The target is the MPN domain of UPF0758 protein CV_3079 from Chromobacterium violaceum: ALSSPQQVRDYLRLSIGRREVETFVVIFLSAQNRLIEVEEVFKGTLTETRVYPREVLRRALRHNAAALIIAHNHPSGVSEPSSADRVLTDTLKRALELVDIRLLDHFVVTGGHAESFAERGWL

The starting binder is a nanobody, numbered sequentially rather than by an antibody scheme: QVQLVESGGGVVQTGDSLMLSCTVSGHTSSIIAIGWFRQTPRKQREFVAAILVEYDLSIYGNSVKGRFTVSRDNAKNMVYLRMNSLKPEDTAVYFCAVLDEYVPGVSRPSDYDYWGQGTQVTVSS

Here is the predicted structure of the unmutated complex.
């Protein structure tokens, strides 16, 4: 179960932190912040990642989610979020708000670290 | 300025289908959502459905989910509401409206700045 921020970080590092392909994961949560589902929404090449906000929205609506946590890995090992990561996060946040879904955090993970947008004040 | 004109209303029987149209004219690059609302004389406007324009995704009110479908024809600047399995409770004046800024939720009539004149739908027993 993913019932604490620590458990979320540990889960993400172990599941996608060491992957060689950039992988984008969404954690779907109920109104009580209980786990509904975890889905890999996209896998990309090392040079490009495309996450379609429409697909994230569609899946969130299908799950009747009240909140999301999103995450992706950087195969490079550099956990610093890119400017593209920030733009995507802002886009997703705005889109999710139209349908009353909260974006709680975005983690950028590597084998050894999980960097939180919320702790940076970016969410 | 954005102008909205609804059409397609009328009198139908319980169980029938009806399609409403909304012509959206004028200019704006900021249309976030196009919504359908309905109103009976003694009640506040009720959210029926909306389409999120950039994402081509539709949101439905609970009372119409599974029966109504909203769709959009960009080439004609038209939005449609196909209403199936109509009930007497669906009798109302139906309005289309434009949301032109990001807000928390698309279901509140007070957030929409541009409205059509409405079209009457009457469903008889």
């Amino acid at each position: 179960a993913l019932s604490s921020p620590q458990q979320v970080r540990d889960y993400l590092r172990l599941s996608i932190g060491r992957r060689e392909v950039e992988t984008f994961v969404v954690i779907f949560l109920s109104a009580q912040n209980r786990l509904i589902e975890v889905e890999e929404v996209f896998k990309g090449t090392l040079t490009e990642t495309r996450v379609y906000p429409r697909e994230v929205l569609r899946r969130a609506l299908r799950h009747n989610a009240a909140a999301l946590i999103i995450a992706h890995n950087h195969p490079s090992g550099v956990s610093e979020p890119s400017s593209a990561d920030r733009v995507l996060t802002d886009t997703l946040k705005r889109a999710l708000e139209l349908v009353d879904i909260r974006l709680l955090d975005h983690f950028v993970v590597t084998g050894g670290h999980a960097e939180s947008f919320a702790e940076r004040g970016w969410l | 300025q954005v102008q909205l004109v609804e059409s397609g209303g009328g009198v139908v029987q319980t169980g029938d289908s009806l399609m409403l149209s909304c012509t959206v004219s004028g200019h704006t690059s900021s249309i976030i959502a196009i919504g359908w609302f309905r109103q009976t004389p003694r009640k506040q406007r009720e959210f029926v459905a909306a389409i999120l324009v950039e994402y081509d995704l539709s949101i439905y009110g609970n009372s119409v989910k599974g029966r109504f479908t909203v769709s959009r024809d960009n080439a004609k600047n038209m939005v449609y509401l196909r209403m199936n399995s109509l009930k007497p409770e669906d009798t109302a004046v139906y309005f289309c409206a434009v949301l032109d800024e990001y807000v928390p939720g698309v279901s509140r009539p007070s957030d929409y700045d541009y409205w059509g004149q409405g079209t009457q739908v009457t469903v008889s027993s």

The target's site spans two helical stretches, Pro53 to Leu61 and Arg94 to Val99, plus the loop residue Asp100. The binder's CDR2 lies mainly against the first stretch and its CDR3 against the second. Every structure and outcome here is computed, with no binding experiment behind it. Each candidate is compared with the template, the best design so far, and its substitutions carry forward only if it does better.

If the binder carried Tyr55 to Leu, would it bind more strongly?

Prediction: No, it would weaken sharply. In CDR2, Tyr55 rests against the target's Pro53, Arg54, Leu57 and Ala95, with a backbone hydrogen bond to Arg54. With leucine, no reliable complex emerges. The smaller side chain probably cannot span both helices as tyrosine does.

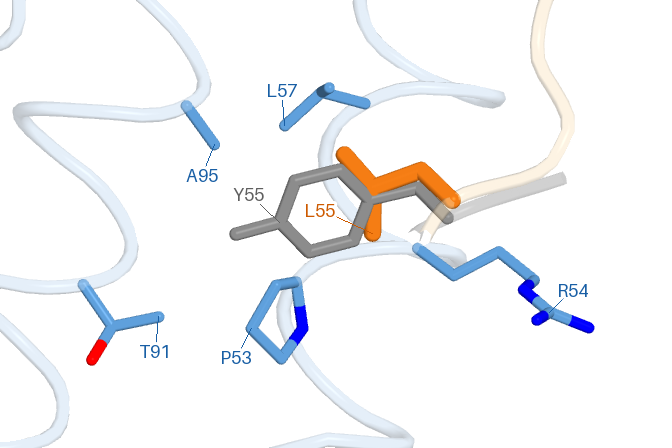
Binder Tyr55 to Leu beside target Pro53, Arg54, Leu57 and Ala95, with the old side chain gray, the new one orange and target residues blue. Throughout, dashed lines are the polar contacts of just the one model drawn; some don't hold up in repeat predictions, and the text doesn't count them.

What happens to affinity when Val103 to Ser and Pro104 to Gly enter the binder?

Prediction: It falls steeply. The binding mode becomes uncertain, although these CDR3 residues only graze the target around Glu97. Contacts explain little here; replacing rigid proline and branched valine may leave the loop too flexible.

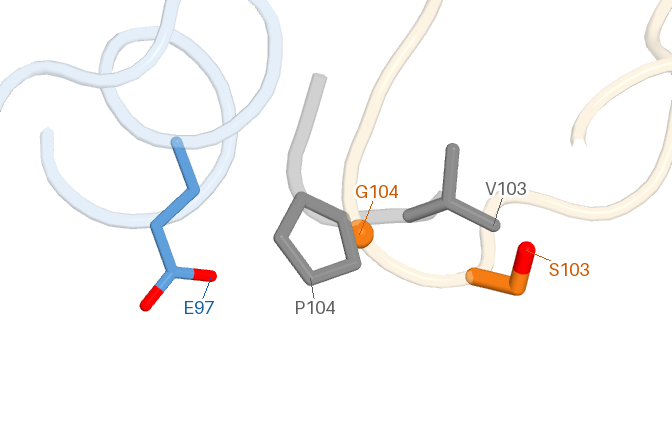
Binder Val103 to Ser and Pro104 to Gly, overlaid on the template's pose near target Glu97.

Do Tyr55 to Phe, Val103 to Ile and Pro104 to Arg improve binding?

Prediction: No, they make it much worse. No dependable pose is found. Phenylalanine keeps the ring that meets the target's helices and drops only the hydroxyl, but with CDR3 also losing its proline, we cannot blame that hydroxyl.

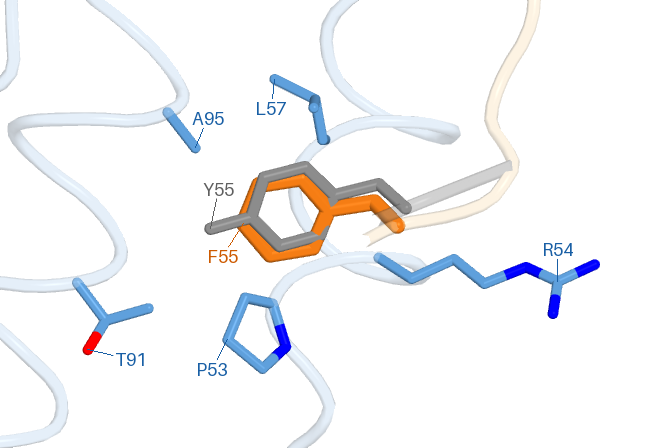
Binder Tyr55 to Phe among target Pro53, Arg54, Leu57 and Ala95.

With Ile59 to Leu and Ser107 to Arg, does the binder hold on as well as before?

Prediction: Yes, and even better. Ser107 has no lasting contact, whereas arginine forms a salt bridge with the target's Asp100 and a hydrogen bond to its Val99 backbone. Leu59 keeps the contact with target Val99 but gives up Leu61, and binder Tyr102 gains hydrogen bonds to target Glu97 and the Arg94 backbone. The charge pairing plausibly helps, though neither substitution is tested alone. Both join the template.

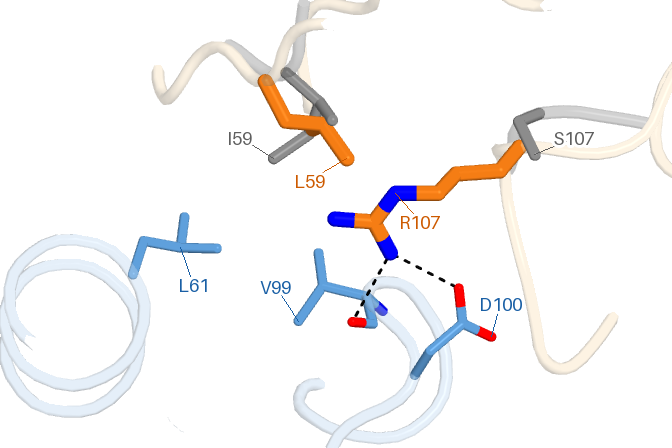
Binder Ile59 to Leu and Ser107 to Arg with target Leu61, Val99 and Asp100.

Could you tell me whether Asp111 to Ser tends to improve or spoil binding?

Prediction: It tends to improve it. Neither side chain steadily touches the target, so the effect appears indirect. Binder Arg108 gains a salt bridge to target Asp100 and binder Gly105 a backbone hydrogen bond to target Leu98, while Tyr102 loses its new hydrogen bonds. Removing a negative charge from CDR3 may free Arg108 to face the target. Ser111 is carried forward.

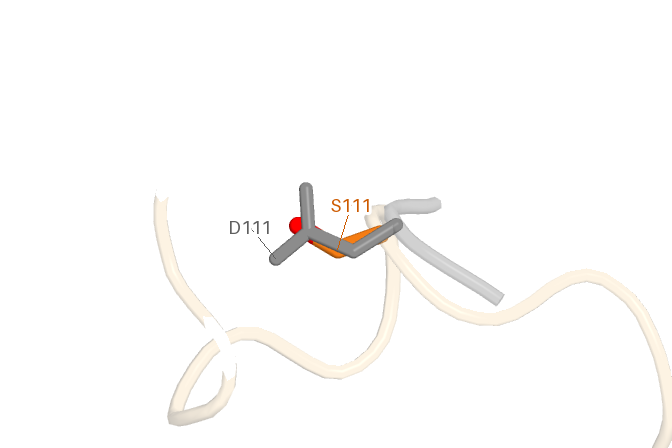
Binder Asp111 to Ser, with no target residue close enough to draw.

Are Tyr55 to Met, Tyr102 to Glu and Arg107 to Gly favourable or unfavourable together?

Prediction: Strongly unfavourable. Met55 still reaches the target's Arg54 and Leu57 but misses Pro53 and Ala95. Glu102 trades packing against target Arg94 and Leu98 for a salt bridge to Arg94, and Gly107 loses both of the arginine's links. One new charge pair apparently cannot repay all that.

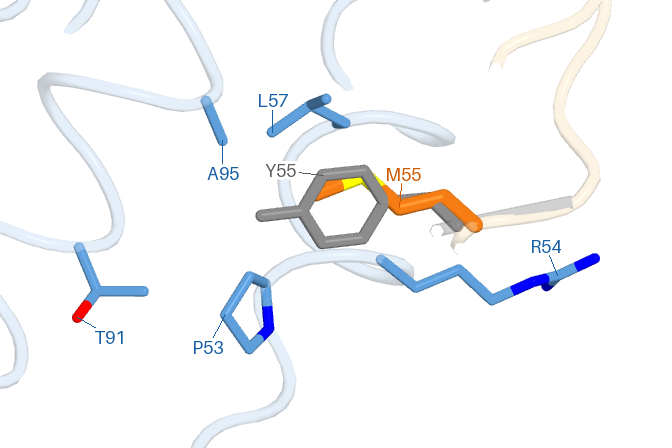
Binder Tyr55 to Met beside target Pro53, Arg54, Leu57 and Ala95.

Would Asp56 to Tyr, Leu57 to Asp and Tyr102 to Pro strengthen the binder's grip?

Prediction: No, it would weaken greatly. Tyr56 leans on the target's Arg54, but the backbone hydrogen bond there disappears. Binder Leu57 lies against target Arg54, Leu57 and Arg58, while aspartate merely brushes Arg58 and Leu61. Pro102 makes no lasting contact. Despite its arginines, this helix may prefer a nonpolar partner.

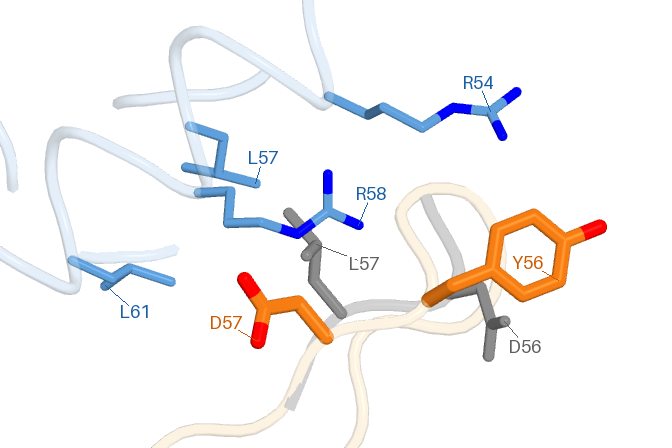
Binder Asp56 to Tyr and Leu57 to Asp with target Arg54, Leu57, Arg58 and Leu61.

How does affinity respond to Leu59 to Phe, Tyr102 to Pro and Val106 to Ile?

Prediction: It falls. The larger Phe59 and Ile106 add contacts with the target's Leu61 and Val99, respectively. However, Pro102 forfeits the ring's packing against target Arg94 and Leu98, and binder Leu52 loses touch with Val99. Those losses seem to outweigh the added bulk.

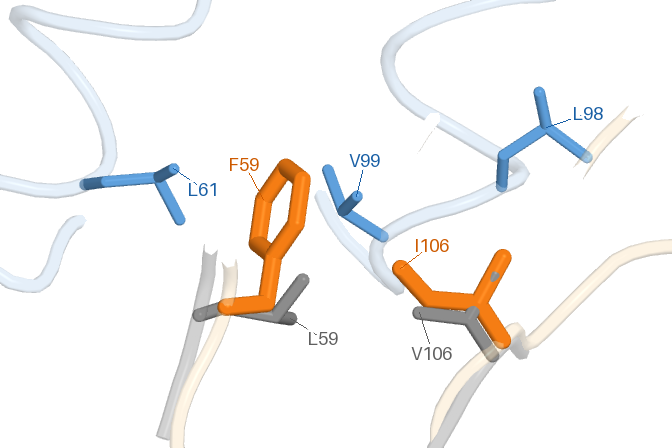
Binder Leu59 to Phe and Val106 to Ile near target Leu61, Leu98 and Val99.

Is binding improved by Tyr55 to Asn, Gly105 to Lys and Arg108 to Asn?

Prediction: No, it becomes far worse. No trustworthy pose remains. The candidate removes the CDR2 ring and the charge paired with target Asp100, and adds a long side chain where glycine's backbone bonds to target Glu97 and Leu98. Any of these could be responsible.

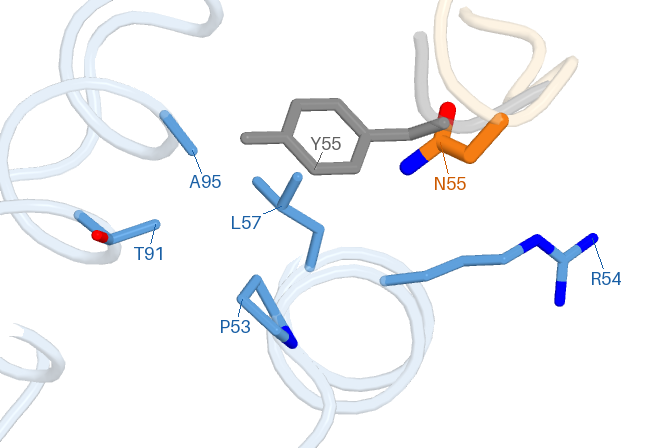
Binder Tyr55 to Asn, overlaid on the template's pose by target Pro53, Arg54, Leu57 and Ala95.

Does the candidate with Ile32 to Ala, Val103 to Thr and Arg107 to Ser hold on as well?

Prediction: No, it holds on less well. In CDR1, Ile32 presses against the target's Leu98, which alanine scarcely reaches. Ser107 gives up the salt bridge to target Asp100 and the bond to the Val99 backbone. Thr103 stays peripheral like valine, so the two shortened side chains are the likelier causes.

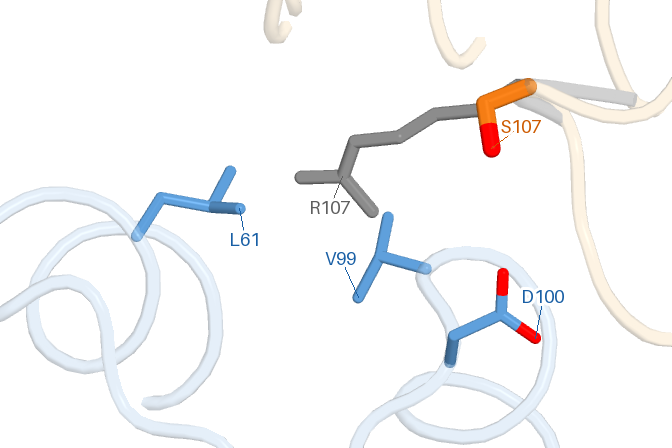
Binder Arg107 to Ser with target Leu61, Val99 and Asp100.

Do Ser58 to Pro, Leu99 to Ile and Asp100 to Pro, all in the binder, tend to help or spoil binding?

Prediction: They tend to help. Position 58 only skims the target's Leu61 before and after, and the other two make no steady contact. Elsewhere, binder Leu52 gains target Leu98, binder Leu57 shifts from target Arg54 to Leu61, and Tyr102 regains its bond to the Arg94 backbone. The prolines may steady CDR2 and CDR3, though no substitution is isolated. All three enter the template.

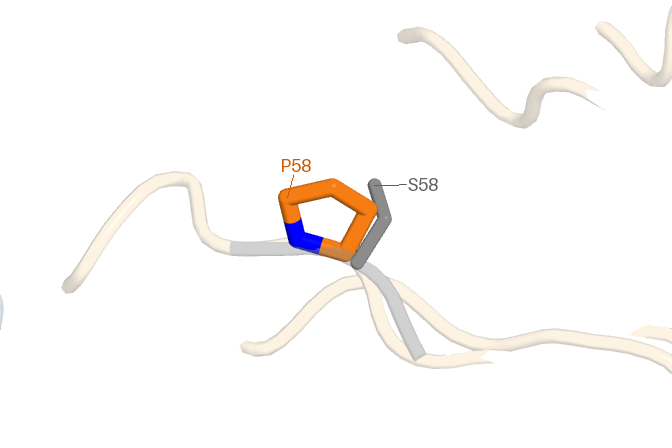
Binder Ser58 to Pro, with no target residue near enough to show.

Is the combination of Ile32 to Val, Tyr102 to Trp and Arg108 to Lys favourable or unfavourable?

Prediction: Neither; it looks neutral. Val32 still meets the target's Leu98. Trp102 retains the contacts with target Arg94 and Leu98, and packs against Glu97 instead of hydrogen bonding to it. Lys108 loses the salt bridge to target Asp100, and binder Asp56 its backbone bond. Similar side chains seem tolerated, though gains and losses may cancel. The template stays.

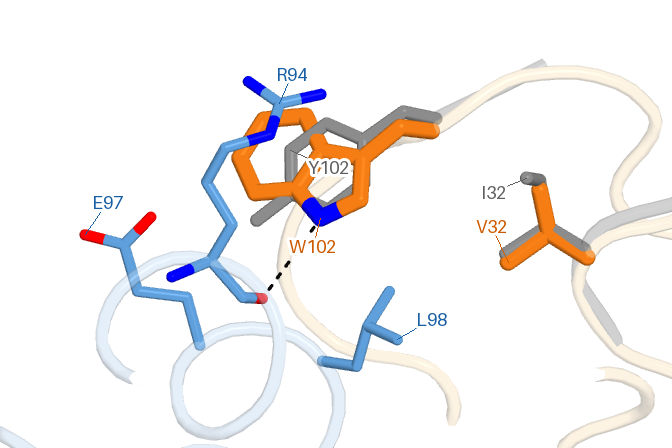
Binder Ile32 to Val and Tyr102 to Trp against target Arg94, Glu97 and Leu98.

If the binder carried Val103 to Phe and Arg108 to Phe, would binding get stronger?

Prediction: No, it would weaken. Phe103, like valine, hardly reaches the target's Leu98. Phe108 replaces the salt bridge to target Asp100 with simple packing, and a nonpolar ring is probably a poor partner for a carboxylate.

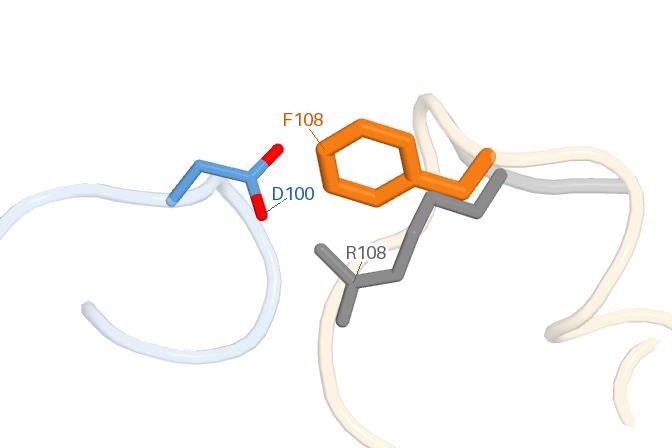
Binder Arg108 to Phe beside target Asp100.

What happens to affinity with Leu52 to Asp and Tyr55 to Phe?

Prediction: It drops sharply. No convincing complex forms. Binder Leu52 sits against the target's Leu98 and Val99, where burying a charge should be costly. Phe55 again comes with another change, so its share is unknown.

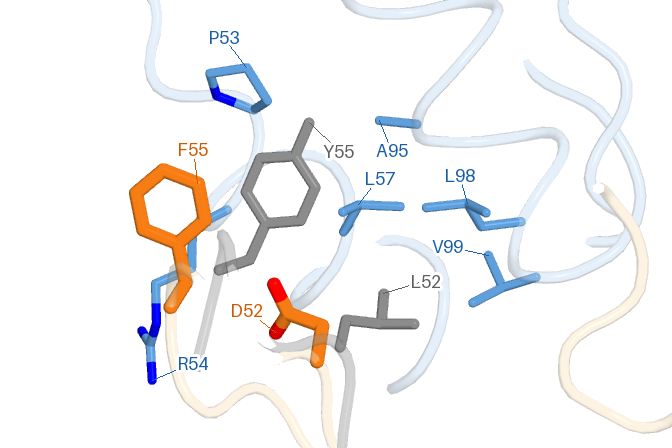
Binder Leu52 to Asp and Tyr55 to Phe, overlaid on the template's pose near target Arg54, Leu57, Leu98 and Val99.

Does Leu52 to Met improve binding?

Prediction: No, it makes it worse. Methionine touches the same target Leu98 and Val99, and binder Leu59 even gains target Leu61. The contacts do not explain the decline; perhaps leucine's branched, less flexible shape fits better.

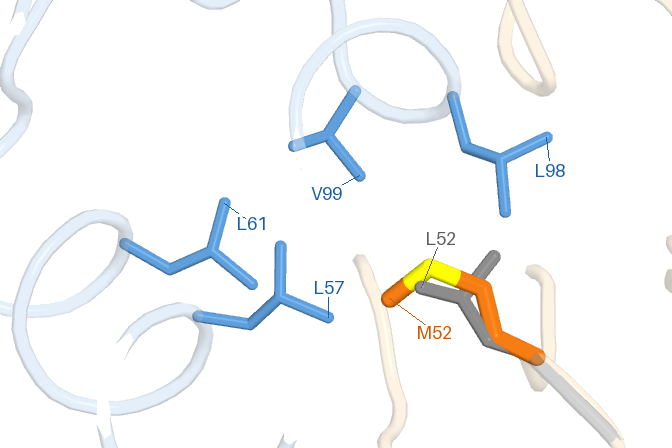
Binder Leu52 to Met among target Leu57, Leu61, Leu98 and Val99.

Does the binder hold on as well with Ile32 to Ala, Gly105 to Ser and Val106 to Ser?

Prediction: No, far less well. The serines add hydrogen bonds to the target's Asp100 and Leu98 backbone. Yet position 105 loses its backbone bond to Leu98, Ala32 hardly reaches that leucine, and binder Asp56 and Tyr102 each lose a hydrogen bond. Polar additions seem a poor exchange for nonpolar cover around target Leu98.

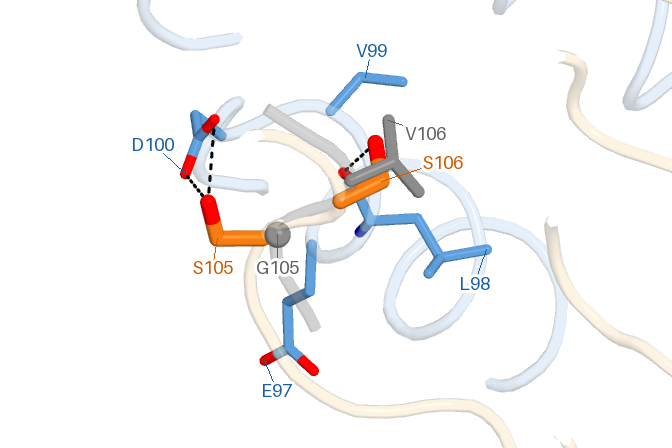
Binder Gly105 to Ser and Val106 to Ser along target Glu97, Leu98, Val99 and Asp100.

Could you tell me whether Ile32 to Gly and Pro58 to Leu tend to improve or spoil binding?

Prediction: They tend to spoil it badly. Gly32 loses the target's Leu98, while Leu58 remains marginal. CDR2 picks up some packing, but binder Tyr102 loses its hold on target Arg94 and its bond to Glu97. The missing side chain or the lost proline may let the loops shift.

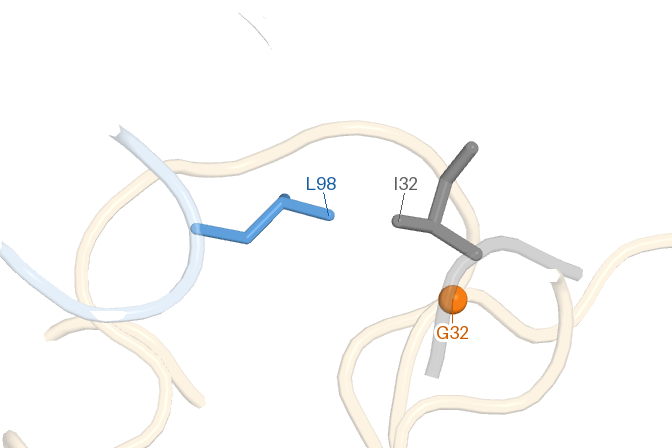
Binder Ile32 to Gly near target Leu98.

The best design carries Ser58 to Pro, Ile59 to Leu, Leu99 to Ile, Asp100 to Pro, Ser107 to Arg and Asp111 to Ser. It is predicted to bind far better than the start, with a confidently modelled interface: QVQLVESGGGVVQTGDSLMLSCTVSGHTSSIIAIGWFRQTPRKQREFVAAILVEYDLPLYGNSVKGRFTVSRDNAKNMVYLRMNSLKPEDTAVYFCAVIPEYVPGVRRPSSYDYWGQGTQVTVSS

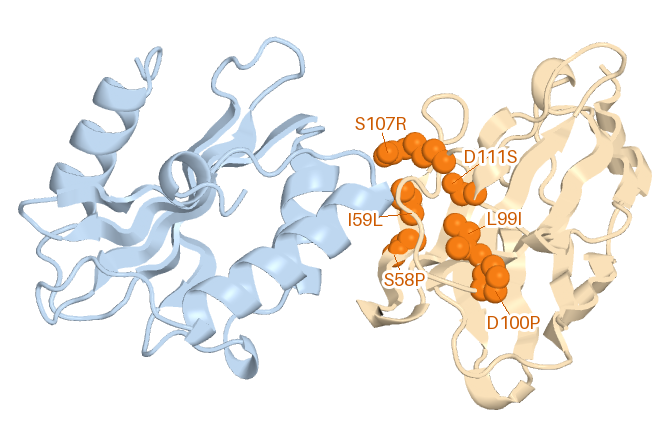
The final complex, with the target pale blue, the binder pale orange and side chains that differ from the start as orange spheres.

What does this target want? The predictions favor nonpolar cover for its Leu57, Leu61, Leu98 and Val99, supplied by the binder's Ile32, Leu52, Leu57, Leu59 and Val106. They favor tyrosine at binder position 55, spanning both helices, and a large aromatic at 102 against target Arg94 and Leu98. Binder Gly105 and Val106 supply backbone hydrogen bonds to the helix end, and arginines at 107 and 108 pair with target Asp100, although the case for Arg108 is weaker. Behind these contacts, the favored binder has serine at 111 and prolines at 58, 100 and 104, the prolines supported only by combined substitutions. The predictions argue against replacing Tyr55 or Leu52, shrinking position 32 to alanine or glycine, removing Arg107, and putting charged or small polar side chains against the target's nonpolar patch.